Engineer: The target is an amino acid-binding protein from Eggerthellaceae: MISQLTVFLENREGRLASAIRTIAEAGINMQAMFLADTKDFGILRIFCDTPEKACRILREADYQAKLIDVVAVKVPNVPGSLSKLFDYLDDKDINVEYAHCFMVGDHAIDILKVADPALDVKLAAEGFEVCKPEDVYALD

The starting nanobody, numbered sequentially along its chain, is: EVKLVESGGGLVQPGGSLRLSCAASGSTEPFVLMGWYRQTPGKQRDLVADIFIDGVTDYGDSVKGRFTISRDNTKNTVYLQMNSLKPEDTAVYYCYGWAASGNEYWGQGTQVTVSS

The predicted pose of the binder on its target:
Amino acid sequence: MISQLTVFLENREGRLASAIRTIAEAGINMQAMFLADTKDFGILRIFCDTPEKACRILREADYQAKLIDVVAVKVPNVPGSLSKLFDYLDDKDINVEYAHCFMVGDHAIDILKVADPALDVKLAAEGFEVCKPEDVYALD
Amino acid sequence: EVKLVESGGGLVQPGGSLRLSCAASGSTEPFVLMGWYRQTPGKQRDLVADIFIDGVTDYGDSVKGRFTISRDNTKNTVYLQMNSLKPEDTAVYYCYGWAASGNEYWGQGTQVTVSS
């Protein structure tokens, strides 16, 4: 599994932009982000190559930030590749708490948050290309 | 005054189950994160499980597949269902809450003892 950064943002003007600026000023490249909005605040989830550094810097800047373990899957950038992954997850009744996808060159990276502690091993056994920490954190 | 109150601890045999509860009182603001840590004497507190307000969960490696965390946002309450308990699960279990204000809260702890 790999680490993904989670940041809580109060519904205050400028907090999202300030958090993104803090990461950028530290020289950290954000590869993907998404924002889930709740009644009282936002939940920002970031995939980057230095998640521990980003978390530390945000906490030092008084943001509520935490790392979460996720599974990252490389899929070919061809029609049907993503559907094959999610058909497998559905067939095994694997609950996905959230998922998002982004493009890197000629392939996609799918981020999956699941409760199953062995999903990375199960996906690899089915022939999916699962990212290892050394595949991601070599850029760290 | 915000207060976290744990309940459900006790003595149980190996292979048994317990359900911990923790209720927050004195606050109407949501907790962005609630969870459980545990500590044995002379060691650091270790994450057992936590759950974000949107339902995303995280578990310590030693409890994955055996423990289940859940929360009731209408009651500001977090639950920990502990199944297949082992002697190494013996510890003081602390409720943890991270409020929307940024404030962190800890409960007083509840003892869980797993022994034959």
């Amino acid at each position: 599994m790999i680490s993904q950064l989670t940041v809580f943002l109060e519904n205050r003007e400028g907090r999202l932009a300030s958090a993104i600026r803090t990461i950028a000023e530290a020289g950290i490249n954000m590869q993907a982000m998404f924002l889930a909005d709740t009644k009282d605040f936002g939940i920002l989830r970031i995939f980057c190559d230095t998640p521990e550094k980003a978390c530390r810097i945000l906490r030092e800047a008084d943001y509520q930030a935490k790392l979460i373990d996720v599974v990252a899957v490389k899929v070919p950038n061809v029609p049907g590749s993503l559907s094959k992954l999610f058909d497998y997850l559905d067939d095994k009744d694997i609950n996905v708490e959230y998922a998002h996808c982004f493009m890197v060159g000629d392939h996609a990276i799918d981020i999956l948050k699941v409760a199953d502690p062995a999903l990375d091993v199960k996906l690899a056994a089915e022939g999916f290309e699962v990212c290892k920490p050394e595949d991601v954190y070599a850029l760290d | 005054e915000v207060k976290l109150v744990e309940s459900g601890g006790g003595l149980v045999q190996p292979g048994g189950s317990l359900r911990l509860s923790c209720a927050a009182s004195g606050s109407t603001e949501p907790f962005v994160l609630m969870g459980w840590y545990r500590q044995t004497p002379g060691k650091q507190r270790d994450l057992v499980a936590d759950i974000f307000i949107d339902g995303v969960t995280d578990y310590g490696d030693s409890v994955k597949g055996r423990f289940t965390i859940s929360r009731d946002n209408t009651k500001n309450t977090v639950y920990l269902q502990m199944n297949s308990l082992k002697p190494e699960d013996t510890a003081v279990y602390y409720c943890y809450g991270w409020a929307a204000s940024g404030n962190e809260y800890w409960g007083q702890g509840t003892q869980v003892t797993v022994s034959s």

Analyst: Every structure and outcome here is computed, and none is measured.

Engineer: What does F31W do in the binder's CDR1?

Analyst: Predicted binding is about the same. Neither ring makes steady contact with the target, so the larger one has nothing obvious to offer. Binder D54 loses its contact with target I43, and the starting design remains the running best.

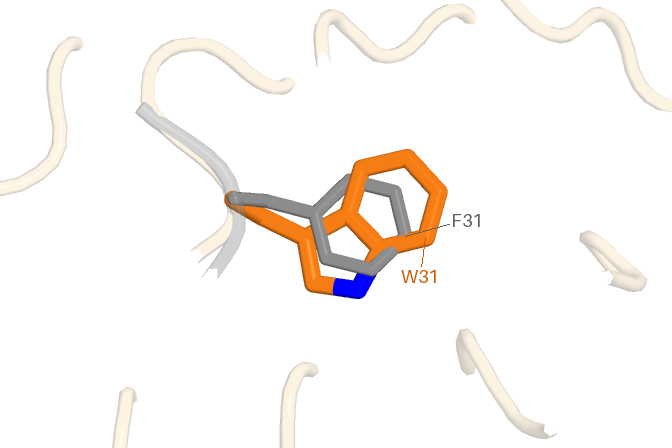
Binder F31W, with the old side chain in gray, the new in orange and no target residue near enough to appear in blue. Here and below, any dashes link polar atoms that lie close in one sampled model; a bond that most other predictions lack is treated as absent in the text.

Engineer: And V56Y, in CDR2?

Analyst: It underperforms in silico. The valine rests against target Y98 and K113, whereas the tyrosine mutant has no reliable docking arrangement. A bulky ring may not fit where the compact side chain does, so valine stays.

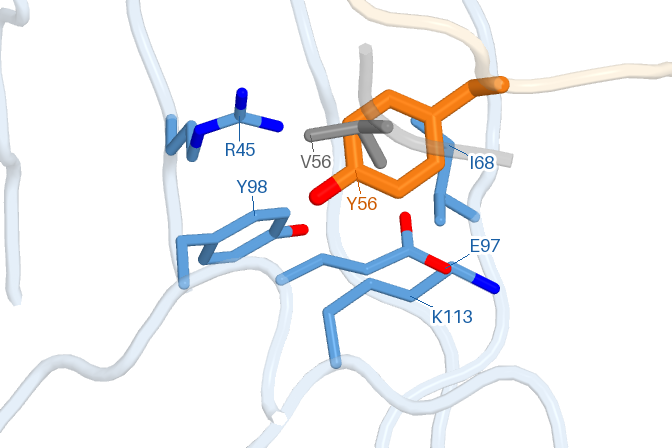
Binder V56Y with target R45, I68, E97, Y98 and K113.

Engineer: How does N103T in CDR3 compare?

Analyst: It comes out level in silico and is not kept. Neither residue engages the target steadily. Binder D61 comes near the similarly charged target D69, at no evident cost.

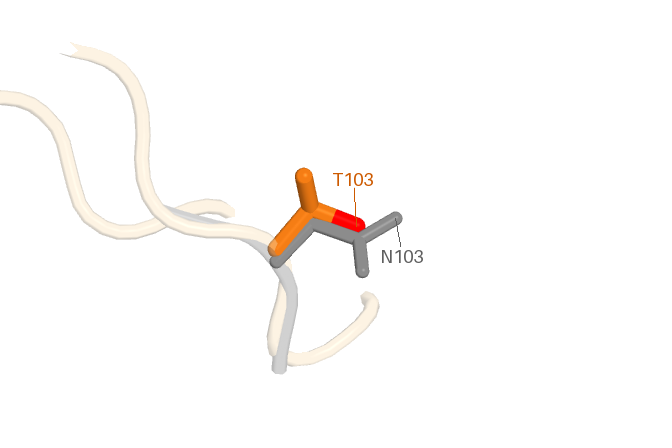
Binder N103T, with no target residue close enough to show.

Engineer: What about T57R in CDR2?

Analyst: Predicted binding hardly moves. Threonine hydrogen-bonds to target E97 and, through its backbone, to E97 and K113. Arginine keeps the backbone bond to E97 and forms a salt bridge with it, but loses the bond to K113. The exchange appears even, and threonine stays.

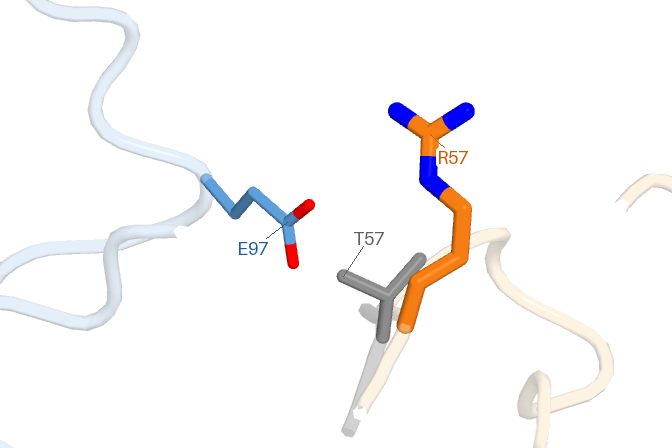
Binder T57R with target E97.

Engineer: What happens with D54M, in the same loop?

Analyst: It is predicted to diminish binding. The aspartate lies against target I43 and forms a salt bridge with target R45. Methionine is longer and cannot pair with that charge, which may be why the mutant finds no convincing placement. It is dropped.

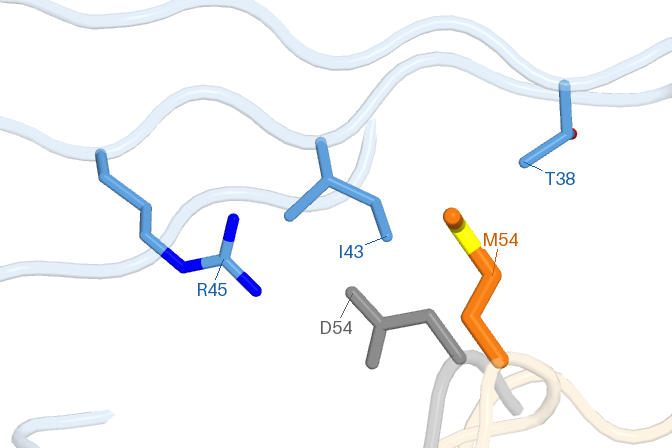
Binder D54M with target T38, I43 and R45.

Engineer: Suppose D50Y and D54L come together in CDR2.

Analyst: The pair underperforms in silico and is set aside. Binder D50 forms a salt bridge with target K66, as D54 does with R45. Both acids give way to uncharged, largely hydrophobic side chains, and the docking becomes uncertain. Their separate effects cannot be told apart.

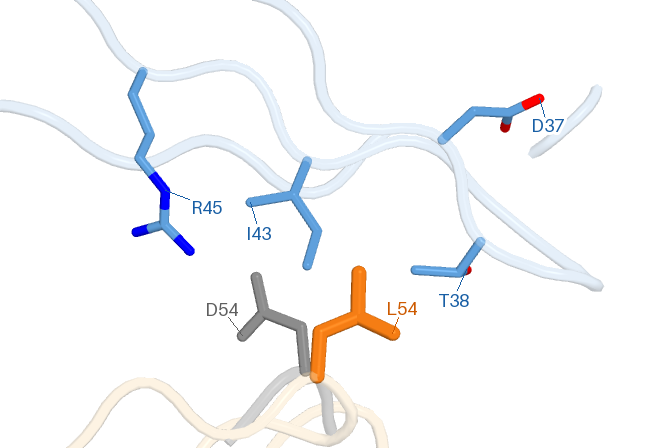
Binder D54L, overlaid on the earlier design's pose, with target D37, T38, I43 and R45.

Engineer: And the polar substitution D54Q?

Analyst: This also diminishes predicted binding, with no dependable pose. Glutamine can hydrogen-bond, but it is neutral and longer than aspartate. Polarity alone seems insufficient beside target R45, so the starting design stands.

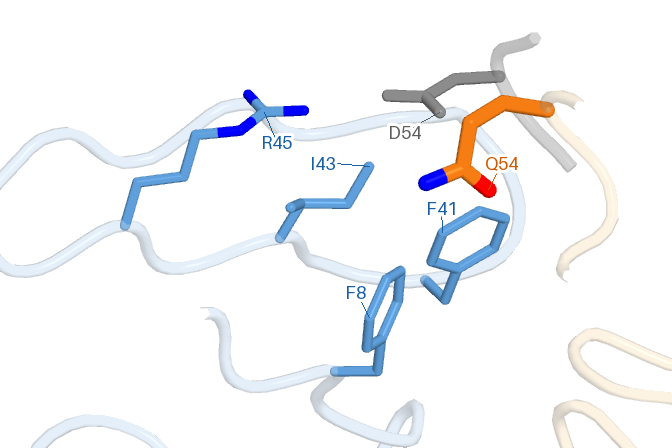
Binder D54Q with target F8, F41, I43 and R45.

Engineer: What does F52L do in CDR2?

Analyst: It outperforms the starting design in silico and becomes the running best. Phenylalanine contacts target F8, K66 and I68, while leucine keeps only F8 and K66. Binder D58 also loses its salt bridge to target K113. These losses do not explain the gain, though a smaller side chain may fit more comfortably.

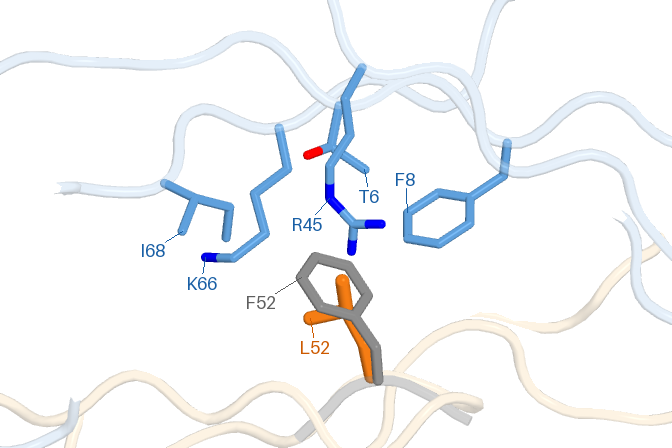
Binder F52L with target T6, F8, R45, K66 and I68.

Engineer: With L52 in place, what about A100S in CDR3?

Analyst: It neither boosts nor diminishes predicted binding appreciably. Alanine sits against target F41, while serine only grazes E10, F41 and Q64. The added hydroxyl finds no firm partner, and the running best is unchanged.

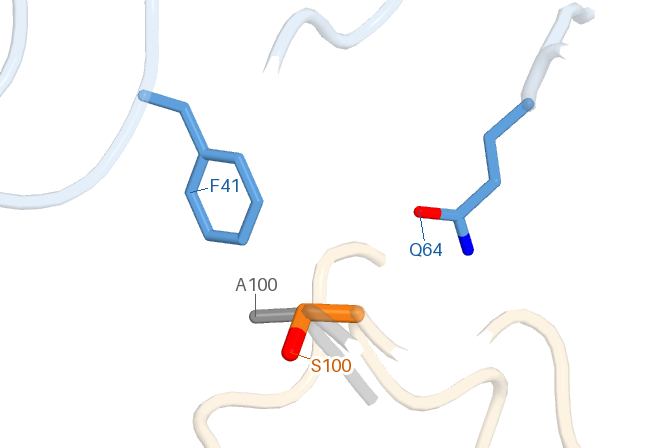
Binder A100S with target F41 and Q64.

Engineer: And S101K, next door?

Analyst: The mutant roughly ties in silico and is not adopted. Serine has no steady contact, and lysine merely brushes target E10, forming no salt bridge. Binder D58 gains contact with target K66, and binder W98 with F8 and K66. Meanwhile binder P30 leaves target D40 and binder A100 leaves target F41, so the changes may cancel.

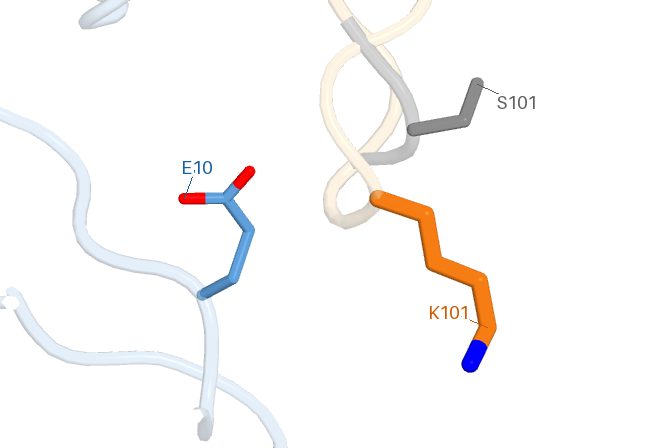
Binder S101K with target E10.

Engineer: What if G55Y in CDR2 accompanies A100S?

Analyst: Together they are predicted to boost binding, and both enter the running best. Glycine has no steady contact, while tyrosine lightly touches target E97. S100 trades alanine's contact with target F41 for glancing ones with E10 and Q64. Since A100S alone is neutral, the gain probably depends on Y55, alone or with the serine, but such faint contacts do not explain it.

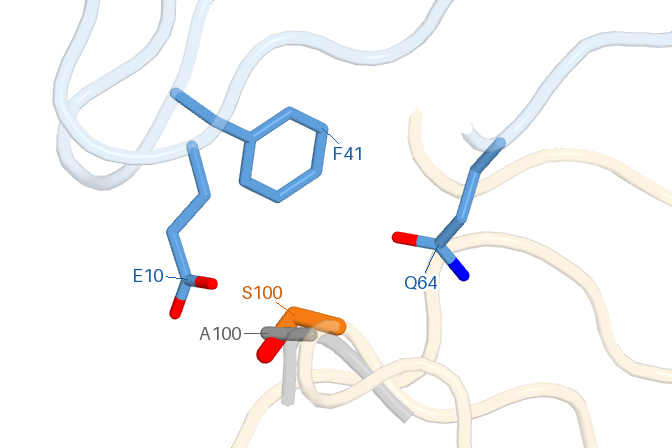
Binder A100S with target E10, F41 and Q64.

Engineer: How does L52E fare on that background?

Analyst: It outperforms the running best in silico by a wide margin and replaces it. Leucine contacts target F8 and K66. Glutamate stays against F8 and forms a salt bridge with R45, so it plausibly suits a spot where an aromatic ring neighbors a positive charge.

The pose also shifts. Binder V32 gains target I43, binder L33 moves from target K66 to F8, and binder D58 reaches K66. Binder D54 loses its firm contact with I43, and framework K64 leaves target P117. The gain may reflect this reseating as well as the salt bridge.

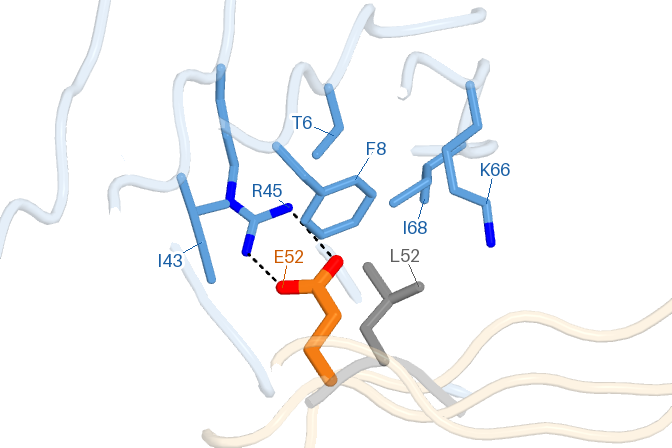
Binder L52E with target T6, F8, I43, R45, K66 and I68.

Engineer: What about D50P with S101G?

Analyst: Predicted binding is sharply diminished, and neither is kept. Proline still touches target K66 but cannot form aspartate's salt bridge, while glycine skims target E10 much as serine does. Binder D58 moves from K66 to target I68 and the D69 backbone, and binder L33 gains target Q64. Binder V32 and T57 lose packing against target I43 and E97, respectively. The missing charge is a plausible cause, but either substitution could also disturb the backbone.

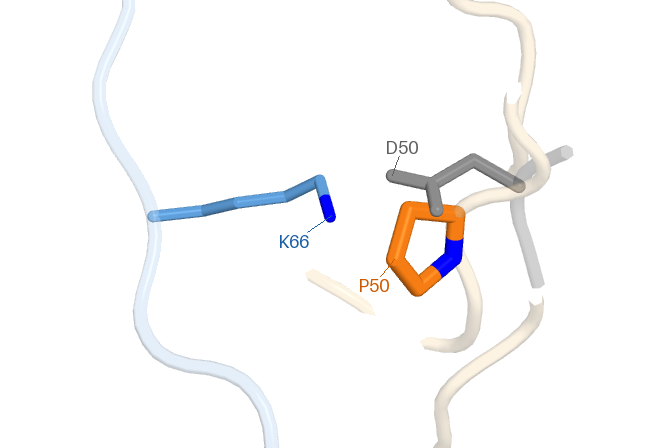
Binder D50P with target K66.

Engineer: And L33K in CDR1 with I53F in CDR2?

Analyst: That mutant underperforms badly in silico and is discarded. Binder L33 rests on target F8 and binder I53 on target F41, but after the substitutions no pose is trustworthy. Lysine brings charge to a hydrophobic contact and phenylalanine adds bulk, so either could be responsible.

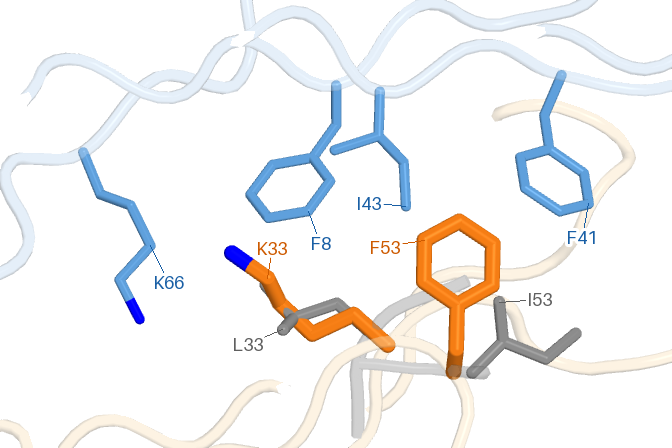
Binder L33K and I53F, overlaid on the earlier design's pose, with target F8, F41, I43 and K66.

Engineer: What does T57D do?

Analyst: It is predicted to diminish binding, so threonine remains. Aspartate keeps the backbone bond to target K113 but gives up threonine's bonds and packing with E97, instead touching I68 and forming a salt bridge with K66. Binder Y55 settles against target E97 and Y98, while binder V56 loses Y98 and K113 and binder D58 loses K66. Threonine and arginine can both donate hydrogen bonds to E97, whereas an acid is probably repelled.

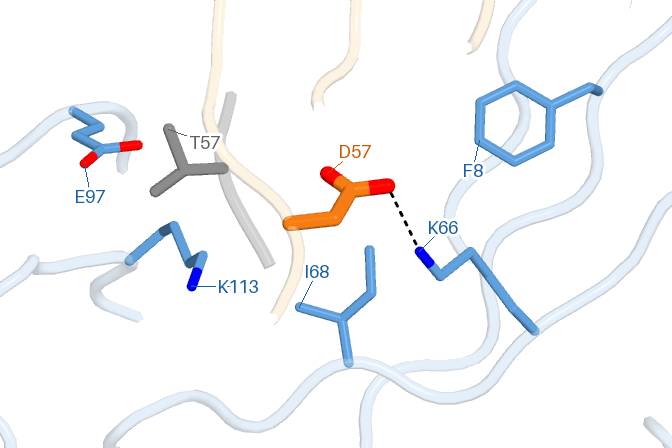
Binder T57D with target F8, K66, I68, E97 and K113.

Engineer: How about D54N?

Analyst: Predicted binding is essentially unchanged, and aspartate stays. In this pose either residue only brushes target I43 and R45. With binder E52 now pairing with R45, the charge at 54 may be dispensable. Asparagine is also closer to aspartate in shape than the earlier replacements, so shape and background cannot be separated.

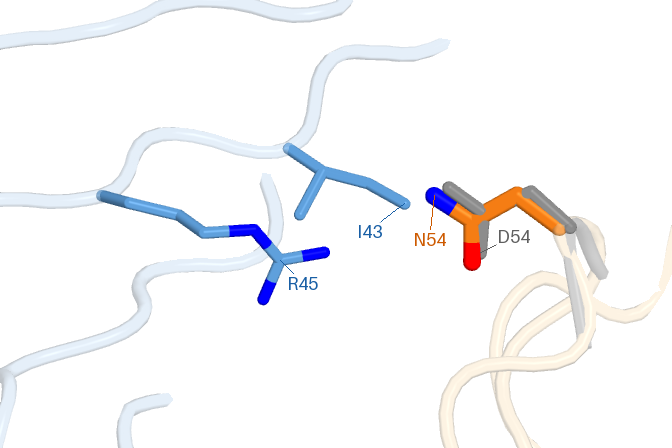
Binder D54N with target I43 and R45.

Engineer: And T57S together with Y96D in CDR3?

Analyst: They underperform heavily in silico. Serine hydrogen-bonds to target K66 in place of threonine's bonds to E97 and K113. Binder Y96 hydrogen-bonds to target Q64, but the shorter aspartate makes no steady contact. As with T57D, binder Y55 gains target E97 and Y98, while binder V56 and D58 lose the same partners. That echo suggests CDR2 slips, though neither substitution is isolated, and neither is kept.

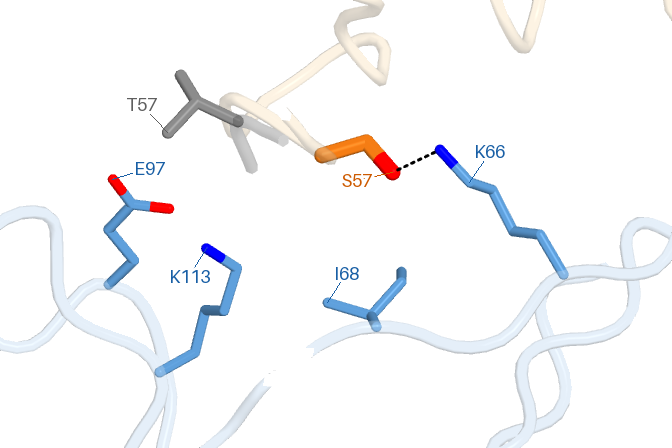
Binder T57S with target K66, I68, E97 and K113.

Engineer: Which design is best overall?

Analyst: The one carrying F52E, reached through leucine, plus G55Y and A100S. It far outperforms the start in silico, with a confidently predicted interface: EVKLVESGGGLVQPGGSLRLSCAASGSTEPFVLMGWYRQTPGKQRDLVADIEIDYVTDYGDSVKGRFTISRDNTKNTVYLQMNSLKPEDTAVYYCYGWASSGNEYWGQGTQVTVSS

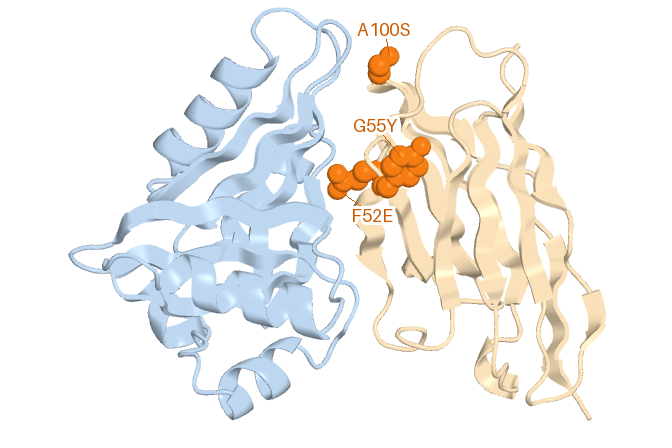
The final complex, with the target pale blue, the binder pale orange and side chains that differ from the start as orange spheres.

Engineer: What does this target want from a binder?

Analyst: The predictions favor hydrophobic cover for target F8, F41 and I43, supplied by binder V32, L33 and I53, with acids facing the nearby positive charges. Binder E52 pairs with target R45, and binder D50 and D58 with target K66. They also favor compact V56 against target Y98 and K113, beside a residue such as T57 that bonds to target E97.

In the final model, binder Y96 hydrogen-bonds to target Q64, and binder W98 covers target F8, L9, E10 and Q64. Binder S100 lies against target D40 and F41 and makes a backbone bond with N11, while framework K64 pairs with target D69. Y55 comes with a predicted gain, but its role is unclear.

The predictions disfavor a large ring at binder position 56, an acid at 57, and longer or hydrophobic replacements at 54 while it pairs with R45. Evidence against altering D50, L33, I53 or Y96 comes only from paired substitutions, and the changes tried singly at 31, 101 and 103 offer no predicted gain.